# Fitting a nanobody to barrier-to-autointegration factor

How does a binder grip a patch of oily helical side chains bordered by polar groups? It must cover the hydrophobic surface without stranding a charge or an unpaired hydrogen-bonding group. Our target, barrier-to-autointegration factor from Bdelloidea, poses that problem. Nothing here is measured: structures and binding outcomes alike are computed predictions.

Target: MSSTTSQKFRDFTSEPLKDKQLNEVPGLGPKLASNLEQSGITKAYELLGIYLTLLKNKEYFELWIRDNAGANRHQAKQCADSIDAFCSQFL

Starting nanobody, numbered sequentially: EVQLVESGGGLVQAGGSLGLSCSASGLDGDFLISGWYRQAPGKQREFVARILSGGRINYADTVKGRFTISRDNAKNTVYLQMNSLKPEDTAVYYCSSWDPKSGTYWGQGTLVTVSS

Co-folded model of the target and the binder:
Amino acid sequence: MSSTTSQKFRDFTSEPLKDKQLNEVPGLGPKLASNLEQSGITKAYELLGIYLTLLKNKEYFELWIRDNAGANRHQAKQCADSIDAFCSQFL
Amino acid sequence: EVQLVESGGGLVQAGGSLGLSCSASGLDGDFLISGWYRQAPGKQREFVARILSGGRINYADTVKGRFTISRDNAKNTVYLQMNSLKPEDTAVYYCSSWDPKSGTYWGQGTLVTVSS
């Protein structure tokens, strides 16, 4: 499956992040968003903060989101790919 | 074996202050993400504060301006300074740390009771 060609992925990676909600991040459904909110993460830019803390290491970010939000491998990859592509476009 | 041990909990009157610490032992290297959570009786565990490698800090809205998280990497210790305590802050406080090799670790918890 090619999550990098979805409209959600293209929208997320083609515009400024601003104050986007977690539900605008590819790979994050209601359950994962709720888990992240319980850990104090409510905005997409907070996930970007984690990714940058991990020095843009996609594999570490995938492990982190699996451990801390309960994402499966596919969901973690979708989320990491979208944040990494955002960084490549704007950073 | 990595172990996290909290200390500093106790009974304090409303308006008072209390400092918690969380010491890590058995760690080869530094944790990348550390934080504090709390659980009051009958409630879900809730996020309190997080400190990331590189120094970025996040707080729950309910504690902003009153609590301060900090870390001393030389001592492998994370701190939570709690000021202006309220009865609603009564809970068992847990420290948590994450590293990519081993995942998430939790301490045993330390009880903080704030009396009115």

Initially, the binder's CDR1 loop sets Leu32 against target Leu54, and Ile33 against target Ile50 and Trp64. From CDR2, Leu52 meets target Ile50 and Thr53, while Arg50 reaches target Ser39 and Ile41. From CDR3, Trp98 covers target Leu54, Leu63, Trp64 and Asp67, and Pro100 rests on target Tyr60. Framework Tyr37 and Phe47 lie against target Ser39, with Phe47 also on Gly40.

Every mutation is in the binder, and each step modifies the incumbent, the best design so far.

## Step 1: Leu32 to Ile, Pro100 to Arg

Is predicted binding weaker or stronger?

Result: Weaker. No reliable pose emerges, so new contacts cannot be read. Reshaping the side chain on target Leu54 could cost packing, as could replacing the rigid ring on target Tyr60 with a flexible cation.

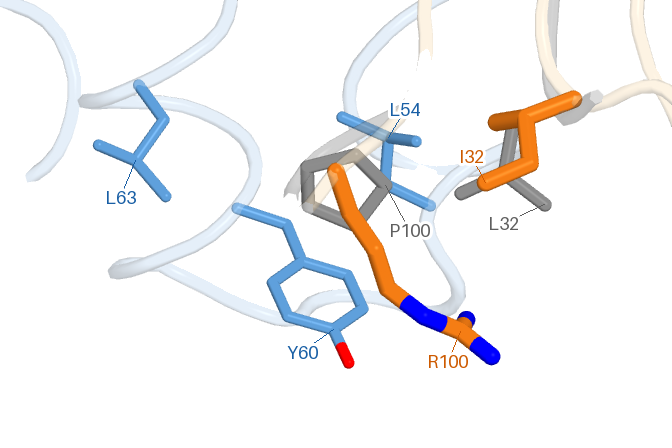
Leu32 to Ile and Pro100 to Arg, overlaid on the earlier pose near target Leu54, Tyr60 and Leu63, with old side chains gray, new ones orange and target residues blue. In every panel, a dashed line is a polar contact in that particular model; the discussion ignores those that don't recur across predictions.

## Step 2: Ile33 to Phe

How should this variant rank against the incumbent?

Result: Above it in predicted binding, so Phe33 is carried forward. The ring keeps target Ile50 and Trp64 and adds Thr53 and Leu54, although binder Leu32 now only grazes Leu54. A broad aromatic face probably fills this hydrophobic patch better.

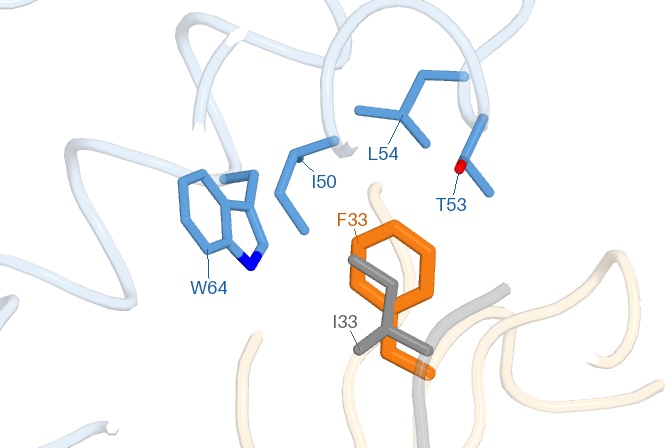
Ile33 to Phe beside target Ile50, Thr53, Leu54 and Trp64.

## Step 3: Phe33 to Val, Thr104 to Lys

Does this pair at least match the incumbent?

Result: No, it is predicted to fall far short, with no dependable pose. Valine cannot span the ring's patch, a plausible cause, though lysine also replaces a CDR3 threonine that skimmed target Asp67.

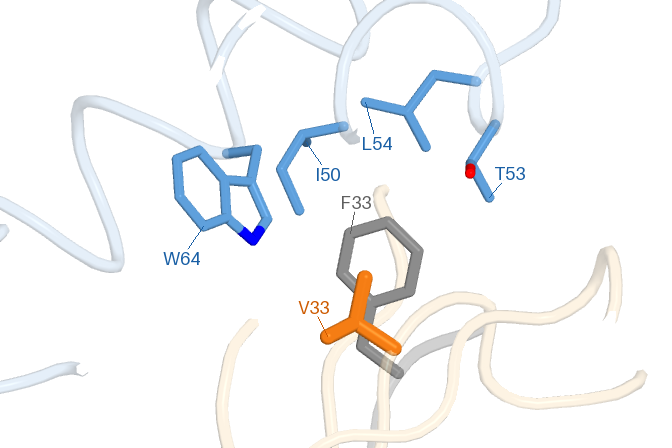
Phe33 to Val beside target Ile50, Thr53, Leu54 and Trp64.

## Step 4: Leu32 to Ala

Does trimming this side chain weaken or strengthen binding?

Result: The model says weaken. The faint contact with target Leu54 disappears, and a new hydrogen bond from binder Asn58 to target Glu46 does not compensate. Leucine may also help shape CDR1.

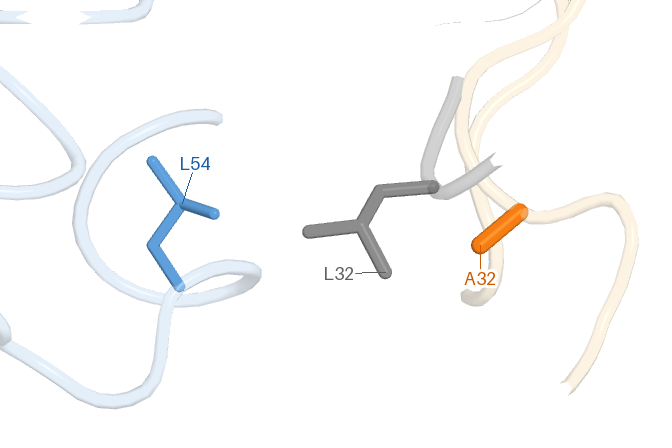
Leu32 to Ala near target Leu54.

## Step 5: Leu32 to Phe, Trp98 to Arg

Where does this pair rank?

Result: Far below the incumbent in predicted binding, and its placement is uncertain. Trp98 supplied both broad packing and a hydrogen bond to target Asp67. Arginine can donate such bonds but probably suits the oily surroundings poorly; Phe32 may contribute too.

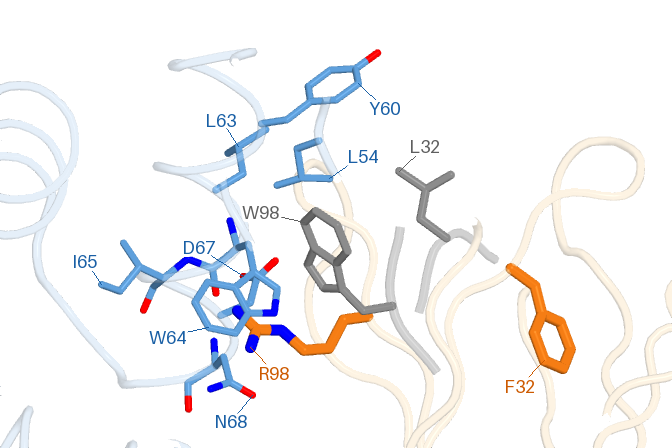
Trp98 to Arg and Leu32 to Phe, overlaid on the earlier pose near target Leu54, Leu63, Trp64 and Asp67.

## Step 6: Phe33 to Val, Leu52 to Ser

Does this variant clear the incumbent's bar?

Result: No, the prediction puts it far short. Val33 merely brushes target Thr53 and Leu54, and Ser52 keeps only Thr53. Neither covers target Ile50, and binder Leu32 settling back onto Leu54 apparently cannot replace that much hydrophobic surface.

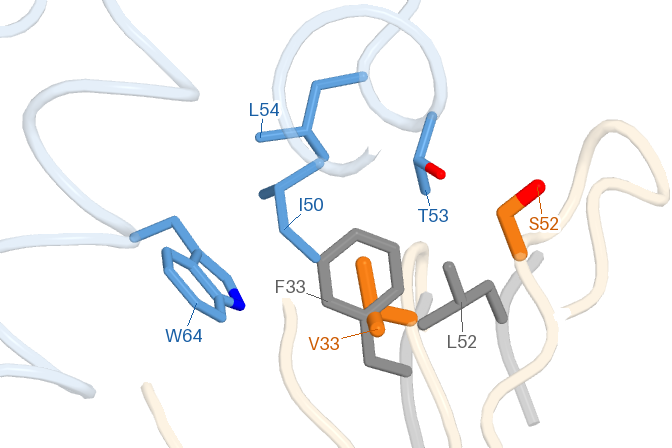
Phe33 to Val and Leu52 to Ser beside target Ile50, Thr53, Leu54 and Trp64.

## Step 7: Leu32 to Ile, Ser53 to Asn

Weaker or stronger?

Result: Weaker, by prediction. Ile32 sits more firmly on target Leu54, and Asn53 skims target Thr53 as serine did, but binder Leu52 leaves target Ile50. That trade does not clearly explain the decline.

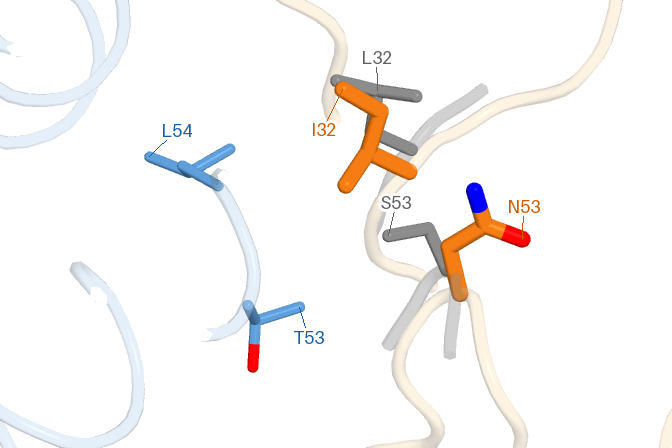
Leu32 to Ile and Ser53 to Asn near target Thr53 and Leu54.

## Step 8: Leu52 to Glu, Arg56 to Gly, Gly103 to Ser

How does this trio rank?

Result: Below the incumbent in modelled binding. Glu52 trades packing on target Ile50 and Thr53 for a hydrogen bond to Thr53, probably a poor exchange beside oily surface. Gly56 loses arginine's glancing contacts with target Glu46, Gly49 and Thr53, while position 103 still just reaches target Asp67.

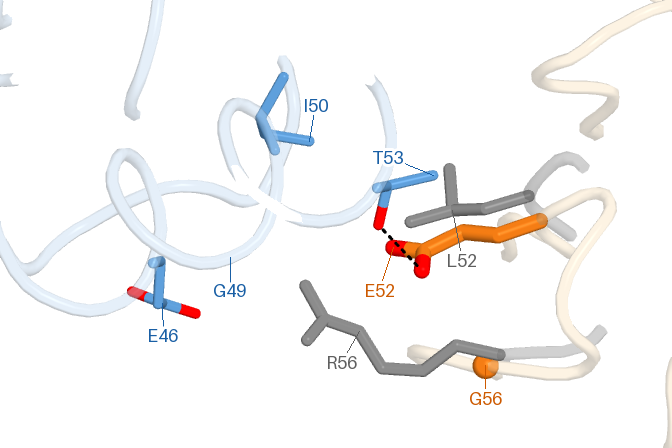
Leu52 to Glu and Arg56 to Gly near target Glu46, Gly49, Ile50 and Thr53.

## Step 9: Arg56 to Val, Pro100 to Glu

Is this pair at least as good as the incumbent?

Result: No, it is expected to fall short. Val56 makes no lasting target contact. Glu100 still lies on target Tyr60, but lacks proline's backbone constraint, which may matter for CDR3.

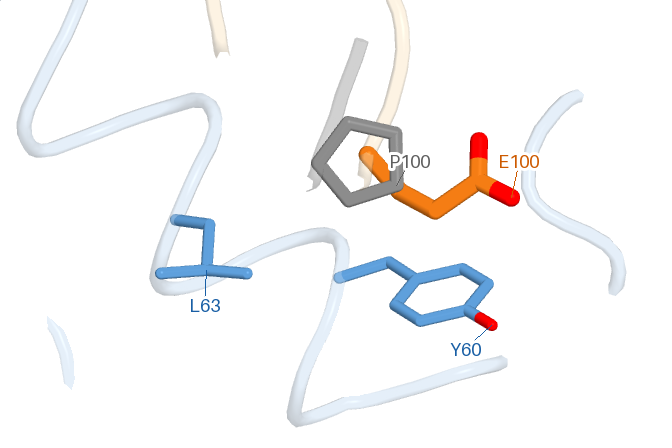
Pro100 to Glu beside target Tyr60 and Leu63.

## Step 10: Trp98 to Tyr, Pro100 to Gly, Thr104 to Arg

Do these CDR3 mutations weaken or strengthen binding?

Result: They greatly weaken predicted binding, leaving no trustworthy pose. Tyrosine offers target Leu63 and Trp64 a smaller ring, glycine removes the side chain on target Tyr60, and arginine adds bulk near target Asp67. Their effects cannot be separated.

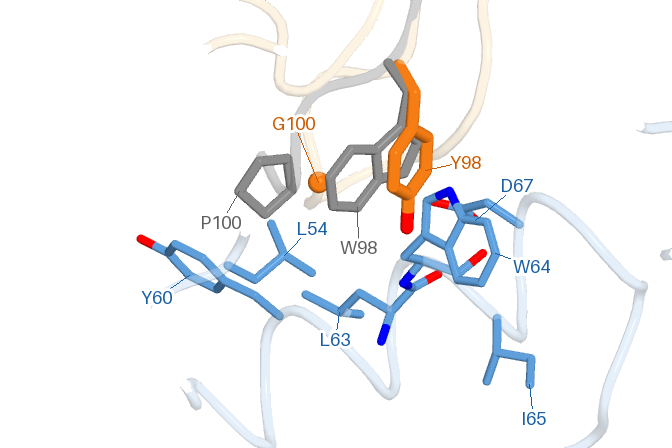
Trp98 to Tyr and Pro100 to Gly, overlaid on the earlier pose near target Tyr60, Leu63, Trp64 and Asp67.

## Step 11: Ser34 to Leu, Arg56 to Ile, Asn58 to Asp

Where should we rank this variant?

Result: Far below the incumbent in the prediction, without a settled pose. Ser34 and Asn58 had no persistent target contacts and Arg56 only marginal ones, so the old contacts do not explain it.

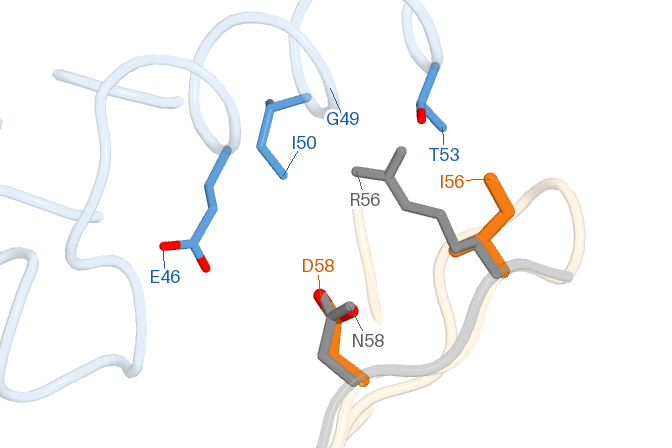
Arg56 to Ile and Asn58 to Asp, overlaid on the earlier pose near target Glu46, Gly49, Ile50 and Thr53.

## Step 12: Arg50 to Ile

Does this variant hold its own against the incumbent?

Result: No, it falls far short in predicted binding and cannot be placed reliably. Binder Arg50 hydrogen-bonds to the backbone of target Ser39. Isoleucine has neither the reach nor a side-chain donor, so this lone mutation suggests a polar anchor.

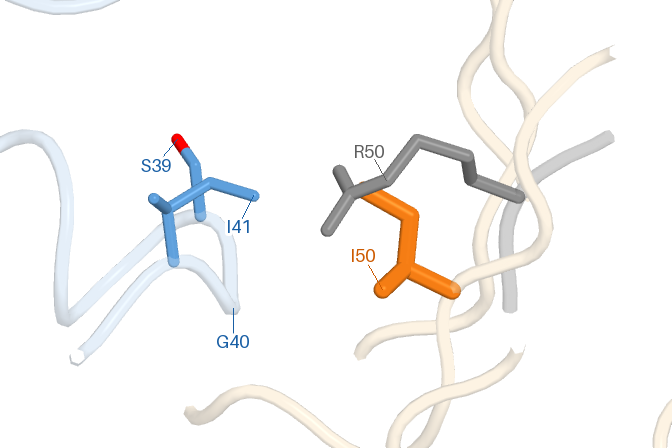
Arg50 to Ile near target Ser39, Gly40 and Ile41.

## Step 13: Phe33 to Tyr, Arg56 to His, Trp98 to Tyr

Is binding weaker or stronger with these rings?

Result: Much weaker in the model, with the pose unresolved. Tyr33 would bring a hydroxyl to the oily patch around target Ile50, and Tyr98 would change the ring meeting target Asp67. Either could hurt, and His56's share is unknown.

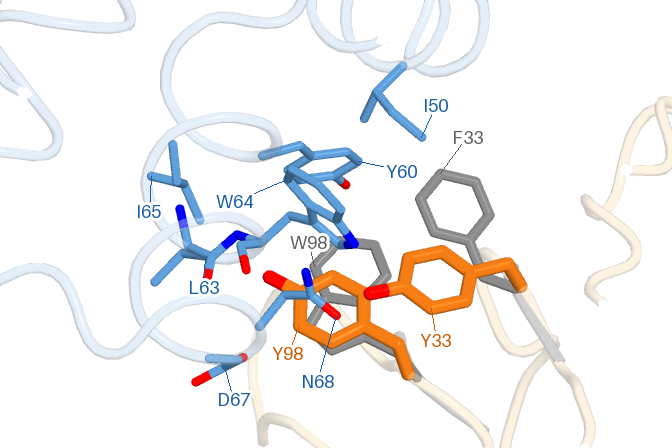
Trp98 to Tyr and Phe33 to Tyr, overlaid on the earlier pose near target Ile50, Leu63, Trp64 and Asp67.

## Step 14: Leu52 to Glu, Ser53 to Glu, Gly103 to Leu

How does this variant compare?

Result: It ranks below the incumbent in predicted binding. Glu52 hydrogen-bonds and packs with target Thr53 but leaves Ile50, while positions 53 and 103 remain peripheral. Binder Thr104 gains hydrogen bonds to target Asp67 as Trp98 loses packing there. The added bonds apparently cannot offset lost packing or added charge.

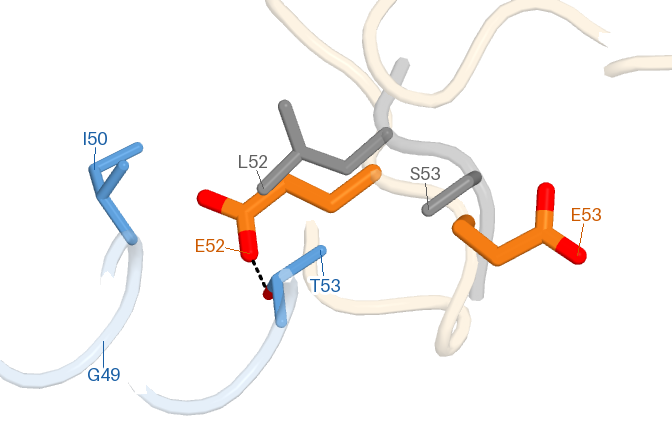
Leu52 to Glu and Ser53 to Glu near target Gly49, Ile50 and Thr53.

## Step 15: Phe31 to Pro, Arg56 to Ile

Does this pair meet the incumbent's standard?

Result: Yes, and it is predicted to surpass it, so both mutations stay. Ile56 turns a glancing contact with target Thr53 into packing, although binder Leu52 slips off target Ile50. Position 31 has no stable contact before or after, but proline may stiffen CDR1. Neither earns sole credit, and Ile56 also appeared in step 11's decline.

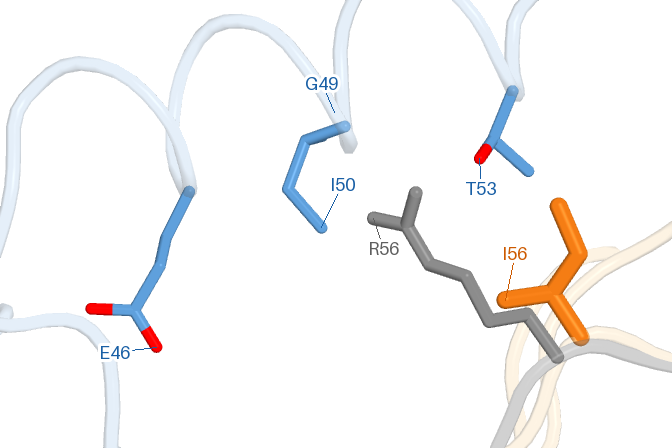
Arg56 to Ile near target Glu46, Gly49, Ile50 and Thr53.

## Step 16: Phe33 to Met, Pro100 to Met

Do two methionines give weaker or stronger binding?

Result: Far weaker, the prediction says, and no convincing pose forms. Flexible chains replace the rings against target Trp64 and Tyr60. Both remain hydrophobic, which suggests that shape or rigidity matters too.

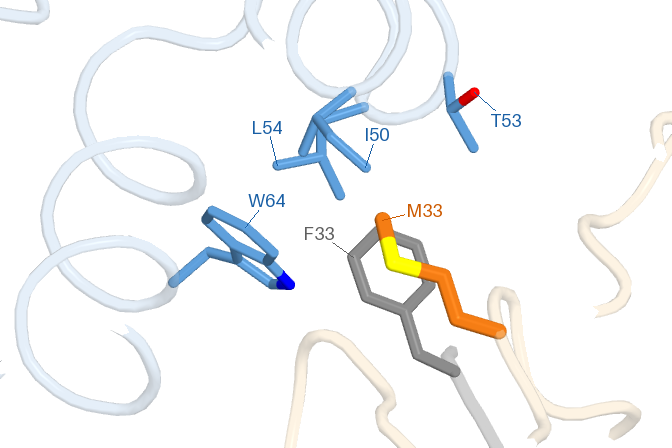
Phe33 to Met beside target Ile50, Thr53, Leu54 and Trp64.

## Step 17: Ser34 to Met

Where does this variant rank?

Result: About level in predicted binding, so the incumbent stays. Neither side chain engages the target, and binder Tyr37 loses its packing on target Ser39 at no evident cost.

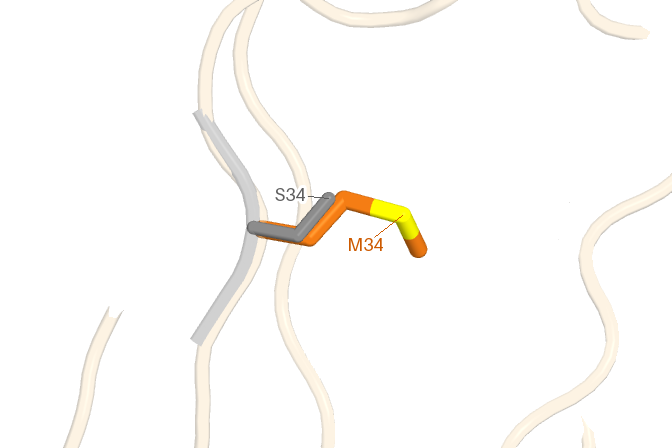
Ser34 to Met, with no target residue close enough to draw.

## Step 18: Asp99 to Glu, Thr104 to Asn

Does this pair clear the bar?

Result: Yes, it roughly matches the incumbent in the prediction, but does not replace it. Where threonine skimmed target Asp67, Asn104 hydrogen-bonds to that residue's backbone and to target Asn68. Position 99 stays out of contact, and binder Ile56 leaves target Thr53, perhaps cancelling any gain.

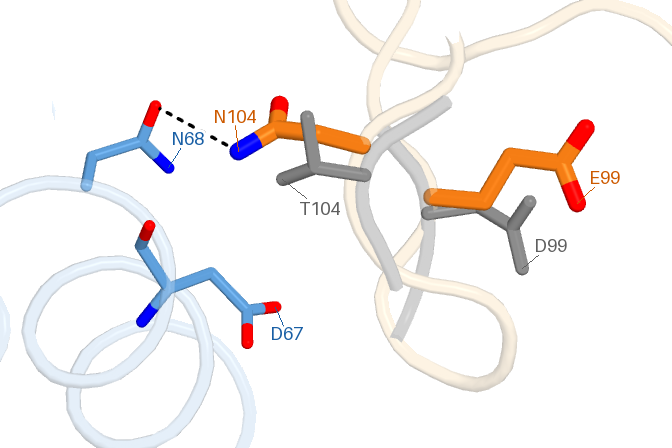
Thr104 to Asn and Asp99 to Glu near target Asp67 and Asn68.

## Step 19: Asn58 to Ser, Asp99 to Glu, Thr104 to Asn

Weaker or stronger than the incumbent?

Result: Stronger, as predicted, and all three are kept. Asn104 makes the same hydrogen bonds. Binder Pro31 now packs on target Leu54 and Tyr60, and Leu52 regains target Ile50; Ile56 leaves target Thr53, and Phe47 loses a backbone hydrogen bond with target Gln38. Only Ser58 distinguishes this from step 18. Like Glu99, it has no steady target contact, so it presumably helps indirectly in this background.

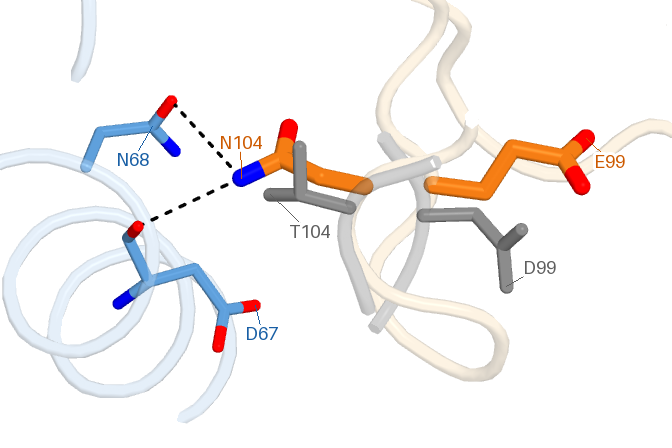
Thr104 to Asn and Asp99 to Glu beside target Asp67 and Asn68.

## The resulting design

The best design comes from step 19: EVQLVESGGGLVQAGGSLGLSCSASGLDGDPLFSGWYRQAPGKQREFVARILSGGIISYADTVKGRFTISRDNAKNTVYLQMNSLKPEDTAVYYCSSWEPKSGNYWGQGTLVTVSS

It carries Pro31, Phe33, Ile56, Ser58, Glu99 and Asn104. Its interface is modelled with confidence, and its predicted binding is far better than the starting design's.

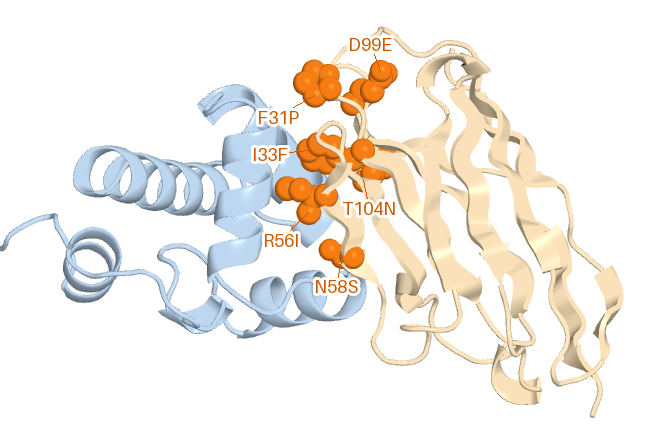
The whole final complex, target pale blue and binder pale orange, with side chains that differ from the start as orange spheres.

## What does this target want?

The predictions favor a well-shaped hydrophobic center. Binder Phe33 spans target Ile50, Thr53, Leu54 and Trp64, while Trp98 covers target Leu54, Leu63 and Trp64 and hydrogen-bonds to Asp67. Around them, the models favor leucine at binder position 52, leucine retained at 32, and compact prolines at 31 and 100 against target Tyr60.

At the edges, they favor binder Arg50 donating to the backbone of target Ser39, with Phe47 packed alongside. Asn104 suits target Asp67 and Asn68, though its gain appears only together with Ser58.

They argue against shrinking or replacing the central aromatics, putting serine or glutamate at binder position 52, and exchanging Arg50 for a short hydrophobe. Much of this evidence comes from combined mutations, but extra hydrogen bonds do not appear to repay lost hydrophobic packing.